Minibinder designs against a Flavobacteriia thioredoxin domain-containing protein

The starting design is a 73-residue minibinder that lays two helices against a thioredoxin domain-containing protein from Flavobacteriia. All structures and changes in binding described here come from computation, and none has been checked by experiment.

Target sequence: MKMYSLLLILMFCGMVNAQESFEENVQDVEVIEEVEINWFTDFKTAKAAAKKQSKPMLVYFTGSDWCKPCVKLKKDFFNTPQFAEASEDYIVVMLDIPYRDDIITIEQKQINKDMQKKLRVSKFPTLLALDHNGRERNRMERYSFPDPQYYWEFMDNNERLFGL

Starting design: SRRMLEELIFFYEYFVGLVPYLTKDITEQIENPEPDEESIEELEEDIQFAMDMIRDEYQELMRMLRDYLRSLQ

Backbone model:
């Protein structure tokens, strides 16, 4: 009886170790689809960083709680490894104008609305390409086709404009 | 065609997303017994923001519809 108890314990420990390794491998296979990018959320701070680093800017106007085409674009384009890599050459800025008052501060929402007026943004989504001094060089408006190809063509054009 | 259908779907989704801007804010203002001038101006700005975007997208849709219909001639 004692000898069989030791064998059963050893077999159980082996199975626990194999299960732990399997769970770890499943976690690795389940690699997170989301991509982390350090978005600026304030235009003035982003512009200062762009000037300091001599980088162009990508300025993304969105309505996070009302703009369904913006949500589609985020999934199809911004939340991709390809955009994360391309974005390294830019200062990236997300200017959200949500309906709700609890997603960003009321003060930041007003700042973002003021920037929308200054940059003459009348459509959502809008993605602006500015030089390192904050001067607009290109823009892409709307996402009416659920195919990010037009946004990748926009990025190719920006690479030519900025010598990237 | 498919492009025209996608533009109709885009407009519909855009309009539906803006409905809370128009209806919830109005409801909250109706229930406000002591409105101030700043809150009234903010309501007017939110309505104007939504109406401007709807108008701009409707004009775009009608332009594309016109171009599509002419392409059938």
């Amino acid at each position: 009886m004692k000898m069989y108890s030791l064998l059963l314990i050893l077999m159980f420990c082996g199975m626990v170790n194999a299960q732990e390794s399997f769970e770890e491998n499943v976690q690795d296979v389940e690699v997170i689809e989301e991509v982390e990018i350090n978005w600026f959320t304030d235009f003035k701070t982003a512009k200062a960083a762009a000037k300091k680093q001599s980088k162009p800017m990508l300025v993304y106007f969105t309505g996070s709680d009302w703009c369904k085409p913006c949500v589609k674009l985020k999934k199809d384009f911004f939340n991709t490894p390809q955009f994360a890599e391309a974005s390294e050459d830019y200062i990236v800025v997300m200017l959200d104008i949500p309906y709700r008052d609890d997603i960003i501060t009321i003060e930041q929402k007003q700042i973002n609305k003021d920037m929308q007026k200054k940059l003459r943004v009348s459509k959502f989504p809008t993605l602006l390409a500015l030089d390192h001094n904050g001067r607009e060089r290109n823009r892409m408006e709307r996402y009416s086709f659920p195919d990010p190809q037009y946004y990748w063509e926009f990025m190719d054009n920006n690479e030519r404009l900025f010598g990237l | 065609s498919r492009r025209m259908l996608e533009e109709l779907i885009f407009f519909y989704e855009y309009f539906v997303g803006l409905v809370p801007y128009l209806t919830k804010d109005i409801t909250e203002q109706i229930e406000n017994p002591e409105p101030d001038e700043e809150s009234i101006e903010e309501l007017e700005e939110d309505i104007q923001f939504a109406m401007d975007m709807i108008r701009d997208e409707y004009q775009e849709l009608m332009r594309m519809l016109r171009d599509y219909l002419r392409s059938l001639q």

On the binder's first helix, Tyr14, Leu18 and Tyr21 gather around target Trp66, while Phe10 rests against target Pro69 and the Arg142 loop. From the second helix, Phe49 and Met53 meet target Trp66 and Phe124. Binder Glu7, Glu13, Asp46 and Glu57 form salt bridges with the target's lysines and Arg142.

Design 1. G17A is expected to reduce affinity relative to the start. Gly17, on the first helix, only grazes target Trp66, and the alanine variant cannot be placed reliably on the target. The added methyl may be hard to accommodate in this setting.

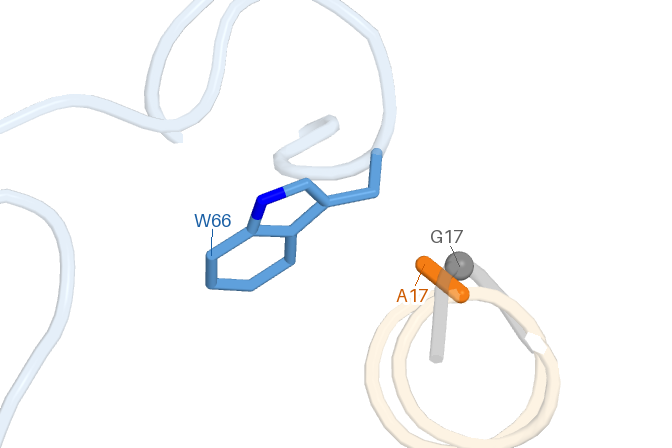
G17A beside target Trp66, with the old side chain gray, the new one orange and target residues blue. In every panel, a dashed line is a polar contact in that particular model; some don't hold up in repeat predictions, and the text doesn't count them.

Design 2. F10Y+Y21M is also expected to reduce affinity. Phe10 lies against target Pro69 and Arg142 through Ser144, and Tyr21 against Trp66 and Tyr99. One ring gains a hydroxyl and the other becomes a flexible chain, but the modelled complex is too uncertain to show which matters.

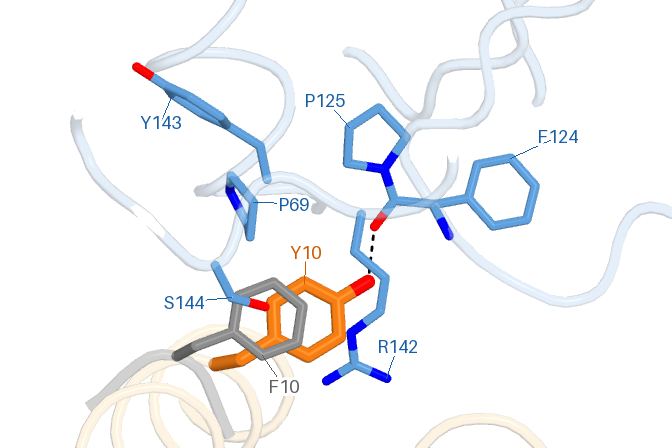
F10Y among target Pro69, Phe124, Arg142 and Tyr143.

Design 3. F49L is expected to enhance affinity greatly and becomes the running best. Phe49 contacts target Trp66, Gln116 and Phe124, whereas Leu49 leans on Lys117 as the binder shifts position. Binder Phe10 gains target Lys72 and Pro146, and Glu7 trades its bonds to Arg142 and Ser144 for contact with Phe145. The benefit may come from reseating the whole binder.

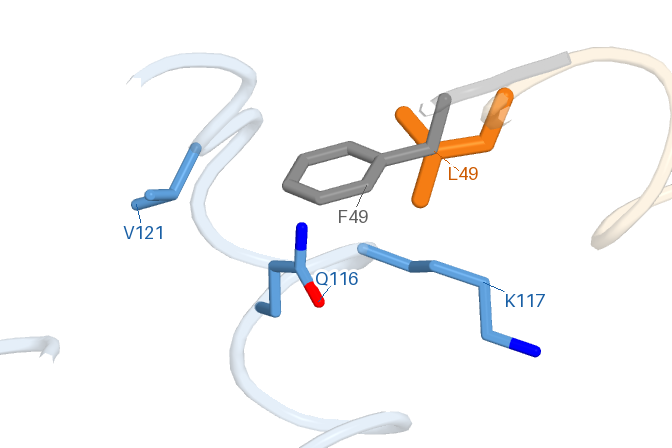
F49L near target Gln116, Lys117 and Val121, with the old binder overlaid on the new pose.

Design 4. With G17A+Y21F, affinity is expected to rise, and both mutations are carried forward. Ala17 now sits against target Trp66, while Phe21 keeps Trp66 and Ile97 and adds Tyr99. Both plausibly suit this hydrophobic patch. Alanine fared poorly in design 1, so its effect may depend on the shifted pose or the accompanying mutation.

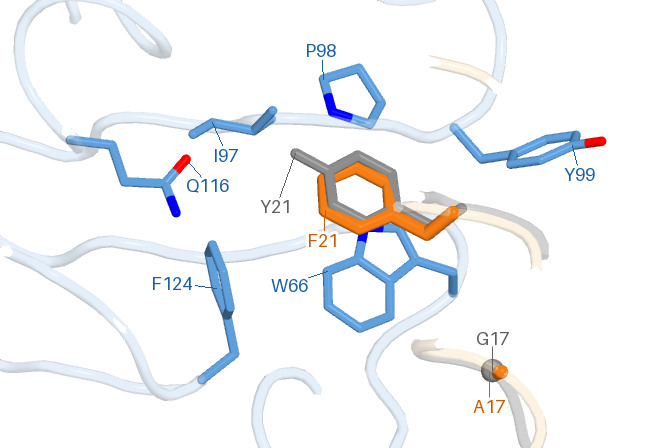
G17A+Y21F beside target Trp66, Ile97, Pro98 and Tyr99.

Design 5. A large loss of affinity is expected from E28Y+M53I, which has no dependable placement on the target. Replacing Glu28 removes a like charge near target Asp101, while Met53 normally lies against Ser122 and Phe124. Branched isoleucine may fit there less well than flexible methionine, though the tyrosine could also be responsible.

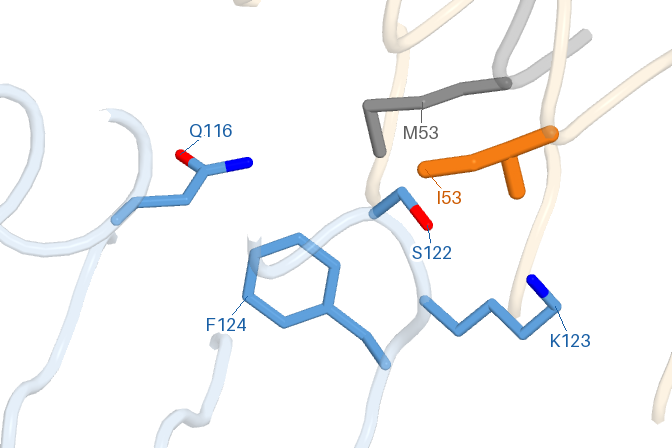
M53I near target Ser122 and Phe124, with the variant overlaid on the earlier pose.

Design 6. P20R+D46N is expected to enhance affinity and becomes the running best. Pro20 only brushes target Tyr99, whereas Arg20 lies against it, and binder Phe21 gains Pro98. Asn46 replaces a salt bridge to target Lys117 with a hydrogen bond. Arginine stacks well on aromatic rings and removing proline may relax the helix, but neither mutation is tested alone.

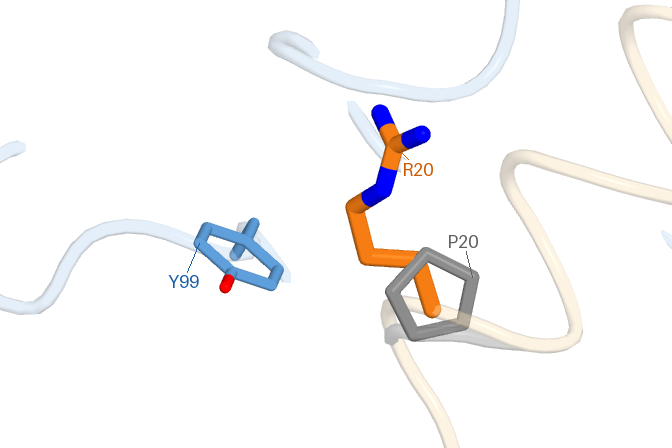
P20R beside target Tyr99.

Design 7. L18Q+E42D is expected to reduce affinity sharply. Polar Gln18 gives up most of leucine's contact with target Trp66. Asp42 turns a marginal contact with Lys117 into a salt bridge but approaches the like-charged Asp114. The binder shifts, and its Tyr14 loses target Cys67, Pro69 and a hydrogen bond to the Phe124 backbone. These central losses probably outweigh the new contacts.

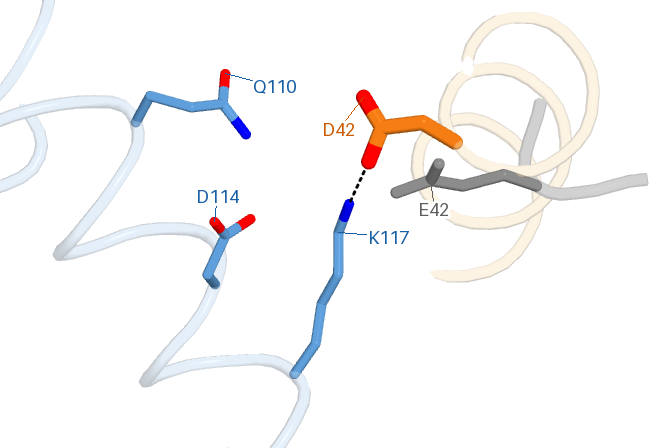
E42D near target Gln110, Asp114 and Lys117.

Design 8. Much lower affinity is expected for F11E+D25R. Phe11 hardly reaches target Arg142, and Glu11 forms a salt bridge with it. Arg25 gains a hydrogen bond to Gln116, but it replaces aspartate's salt bridge to Lys113 with a like-charge encounter, and binder Phe21 loses Pro98. The charge reversal is a likely cost, though it is not isolated.

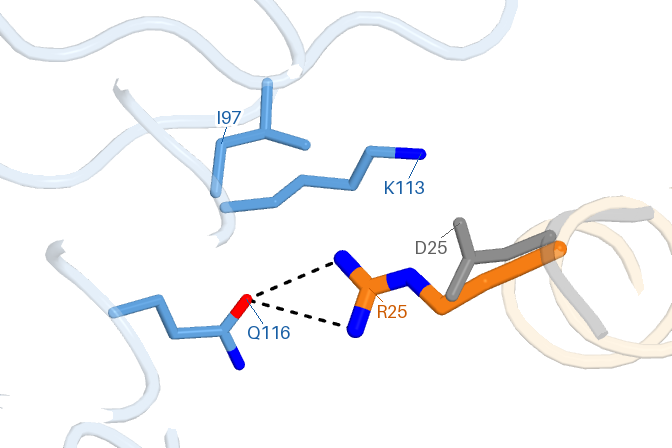
D25R near target Ile97, Lys113 and Gln116.

Design 9. Y14W is expected to reduce affinity greatly, and no credible bound arrangement emerges. Tyr14 nestles among target Trp66, Cys67, Pro69 and Phe124 and hydrogen bonds to the Phe124 backbone. The larger indole probably cannot reproduce both the fit and the bond.

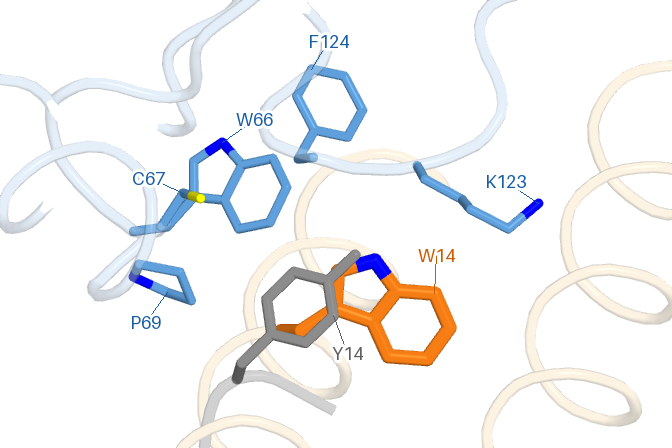
Y14W among target Trp66, Cys67, Pro69 and Phe124, with the variant overlaid on the earlier pose.

Design 10. For E45L+N46Q, the expectation is reduced affinity. Glu45 lies along target Lys117 and forms a salt bridge with it, and Asn46 hydrogen bonds to the same lysine. Neither replacement keeps a lasting contact with the target, which suggests that losing both polar links is costly.

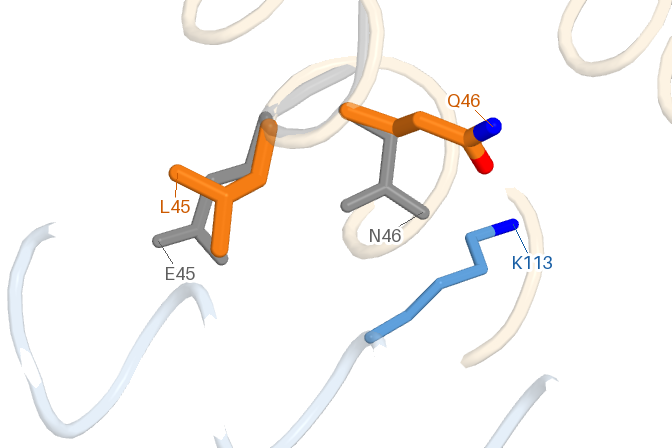
E45L+N46Q near target Lys113, with the old binder overlaid on the new pose.

Design 11. F11D+E45W is likewise expected to lower affinity. Asp11 turns phenylalanine's marginal contact with target Arg142 into a salt bridge, while Trp45 still touches Lys117 but cannot pair with its charge. As in design 8, an acid at position 11 does not bring a net gain alongside the other mutation.

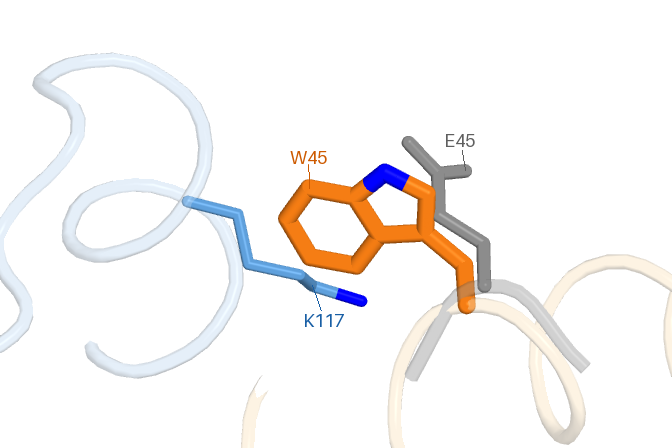
E45W beside target Lys117.

Design 12. L49Y is expected to leave affinity about the same, so leucine stays. Tyr49 keeps the contact with target Lys117 and adds a hydrogen bond to the Val121 backbone, while binder Arg3 reaches Phe145. These additions may only offset the cost of accommodating a ring.

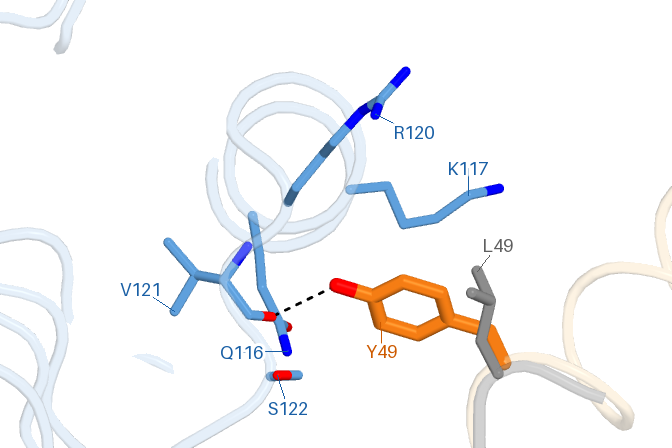
L49Y near target Gln116, Lys117, Val121 and Ser122.

Design 13. L49F, a return to the starting residue, is expected to reduce affinity steeply. Leucine's contact with target Lys117 gives way to a complex that cannot be modelled reliably. Since tyrosine is tolerated, size alone is an unlikely explanation. A ring here may need the hydroxyl's backbone hydrogen bond to compensate for its bulk.

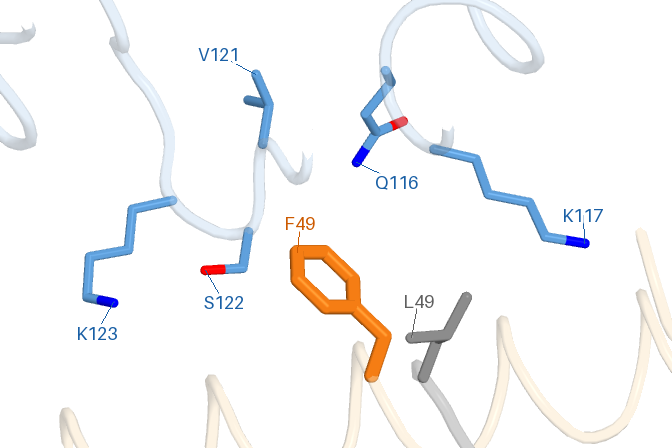
L49F near target Gln116, Lys117 and Val121, with the variant overlaid on the earlier pose.

Design 14. E7M+Y14W is expected to cause a large drop in affinity, with the binder's position again unresolved. Glu7 only skims target Phe145 and Pro146, whereas Tyr14 holds the site between Trp66 and Phe124. Design 9 suggests that tryptophan is enough to explain the drop, and methionine does not rescue it.

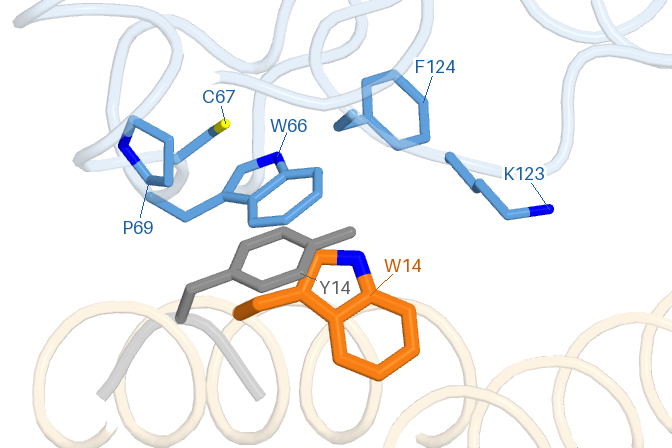
Y14W among target Trp66, Cys67, Pro69 and Phe124, with the variant overlaid on the earlier pose.

Design 15. Little change in affinity is expected from F21Y, and Phe21 is retained. Tyrosine keeps target Trp66, Ile97 and Tyr99 and loses only Pro98. The ring therefore seems to matter more than the hydroxyl, which hints that Ala17 contributes to the gain in design 4.

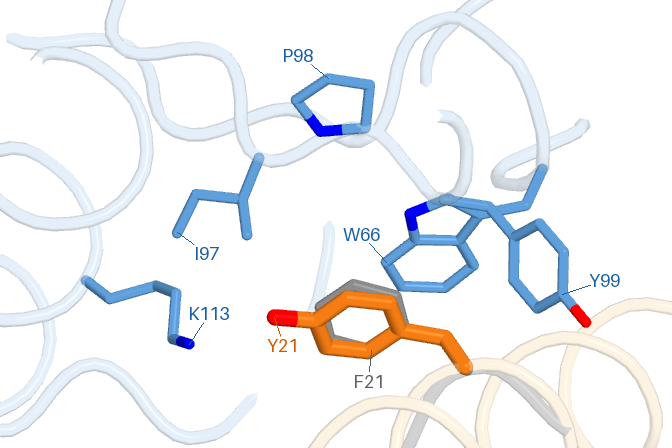
F21Y among target Trp66, Ile97, Pro98 and Tyr99.

Design 16. R3T is expected to have essentially no effect on affinity and is not kept. Arg3, near the start of the first helix, has only glancing contact with target Pro146 and Asp147, and threonine makes no persistent contact. There seems to be little to lose at this edge.

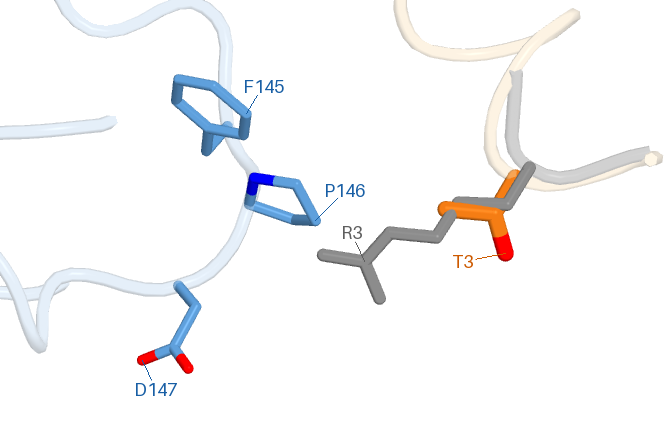
R3T near target Phe145, Pro146 and Asp147.

Design 17. F21V is expected to weaken binding severely and leaves the binder without a well-defined seat. Phe21 spans target Trp66, Ile97, Pro98 and Tyr99. Valine is also hydrophobic, but is probably too short to cover the surface that either aromatic ring reaches.

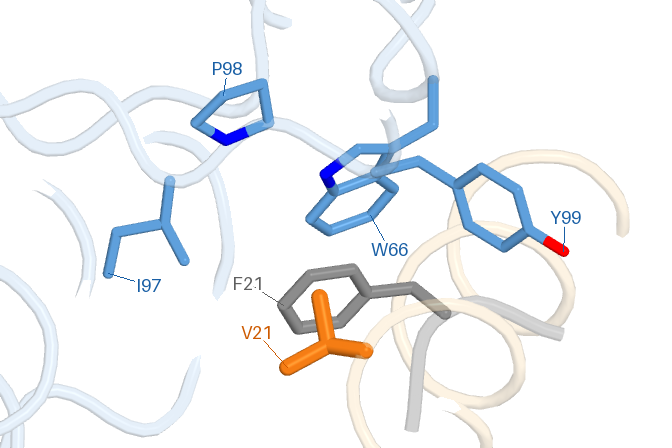
F21V among target Trp66, Ile97, Pro98 and Tyr99, with the variant overlaid on the earlier pose.

Design 18. With F11V+E45S, affinity is expected to hold roughly steady, and the running best stands. Val11 touches target Ser144, where phenylalanine only grazed Arg142. Ser45 exchanges the salt bridge to Lys117 for a hydrogen bond. Set beside designs 10 and 11, this suggests that a polar partner for the lysine may suffice without a charge.

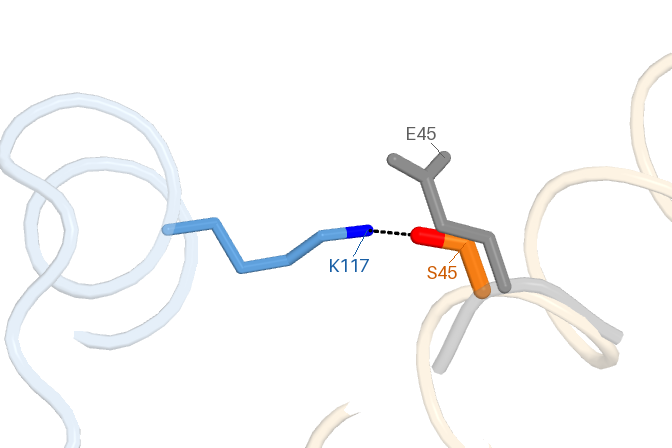
E45S beside target Lys117.

The best overall is design 6, which carries G17A+P20R+Y21F+D46N+F49L. Its modelled interface is well defined, and its affinity is expected to be far higher than that of the start.

Final design: SRRMLEELIFFYEYFVALVRFLTKDITEQIENPEPDEESIEELEENIQLAMDMIRDEYQELMRMLRDYLRSLQ

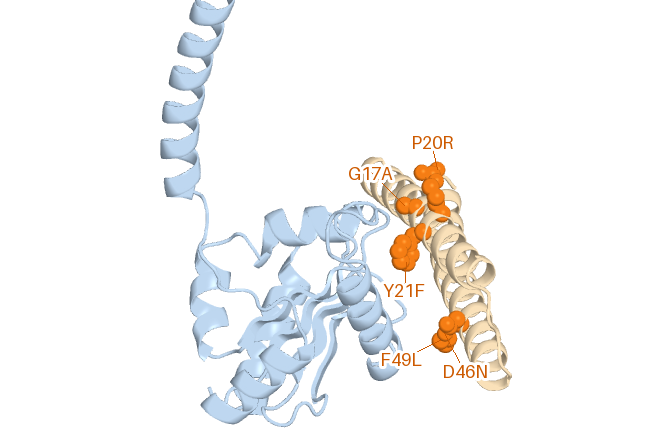
The final complex, with the target pale blue, the binder pale orange and side chains that differ from the start as orange spheres.

The predictions favor a binder that surrounds target Trp66 and covers the neighboring loops. On the first helix, that means Tyr14 with its hydrogen bond to the target's Phe124 backbone, and phenylalanine or tyrosine at position 21 reaching Ile97 and Tyr99. Ala17 and Leu18 against Trp66, Arg20 against Tyr99 and Phe10 against Pro69 complete this face, although the evidence for them comes from paired mutations. On the second helix, position 49 favors leucine or tyrosine beside target Lys117, and Met53 covers Phe124.

Around this core, the predictions favor acidic or polar partners for the target's lysines: Asp25 for Lys113, and Glu45 or Ser45 with Asn46 for Lys117. Binder positions 3 and 11 appear to contribute little. The clearest things to avoid are tryptophan at 14, valine at 21 and phenylalanine at 49. Paired mutations also argue against glutamine at 18, arginine at 25, and adding peripheral salt bridges at the expense of the central contacts.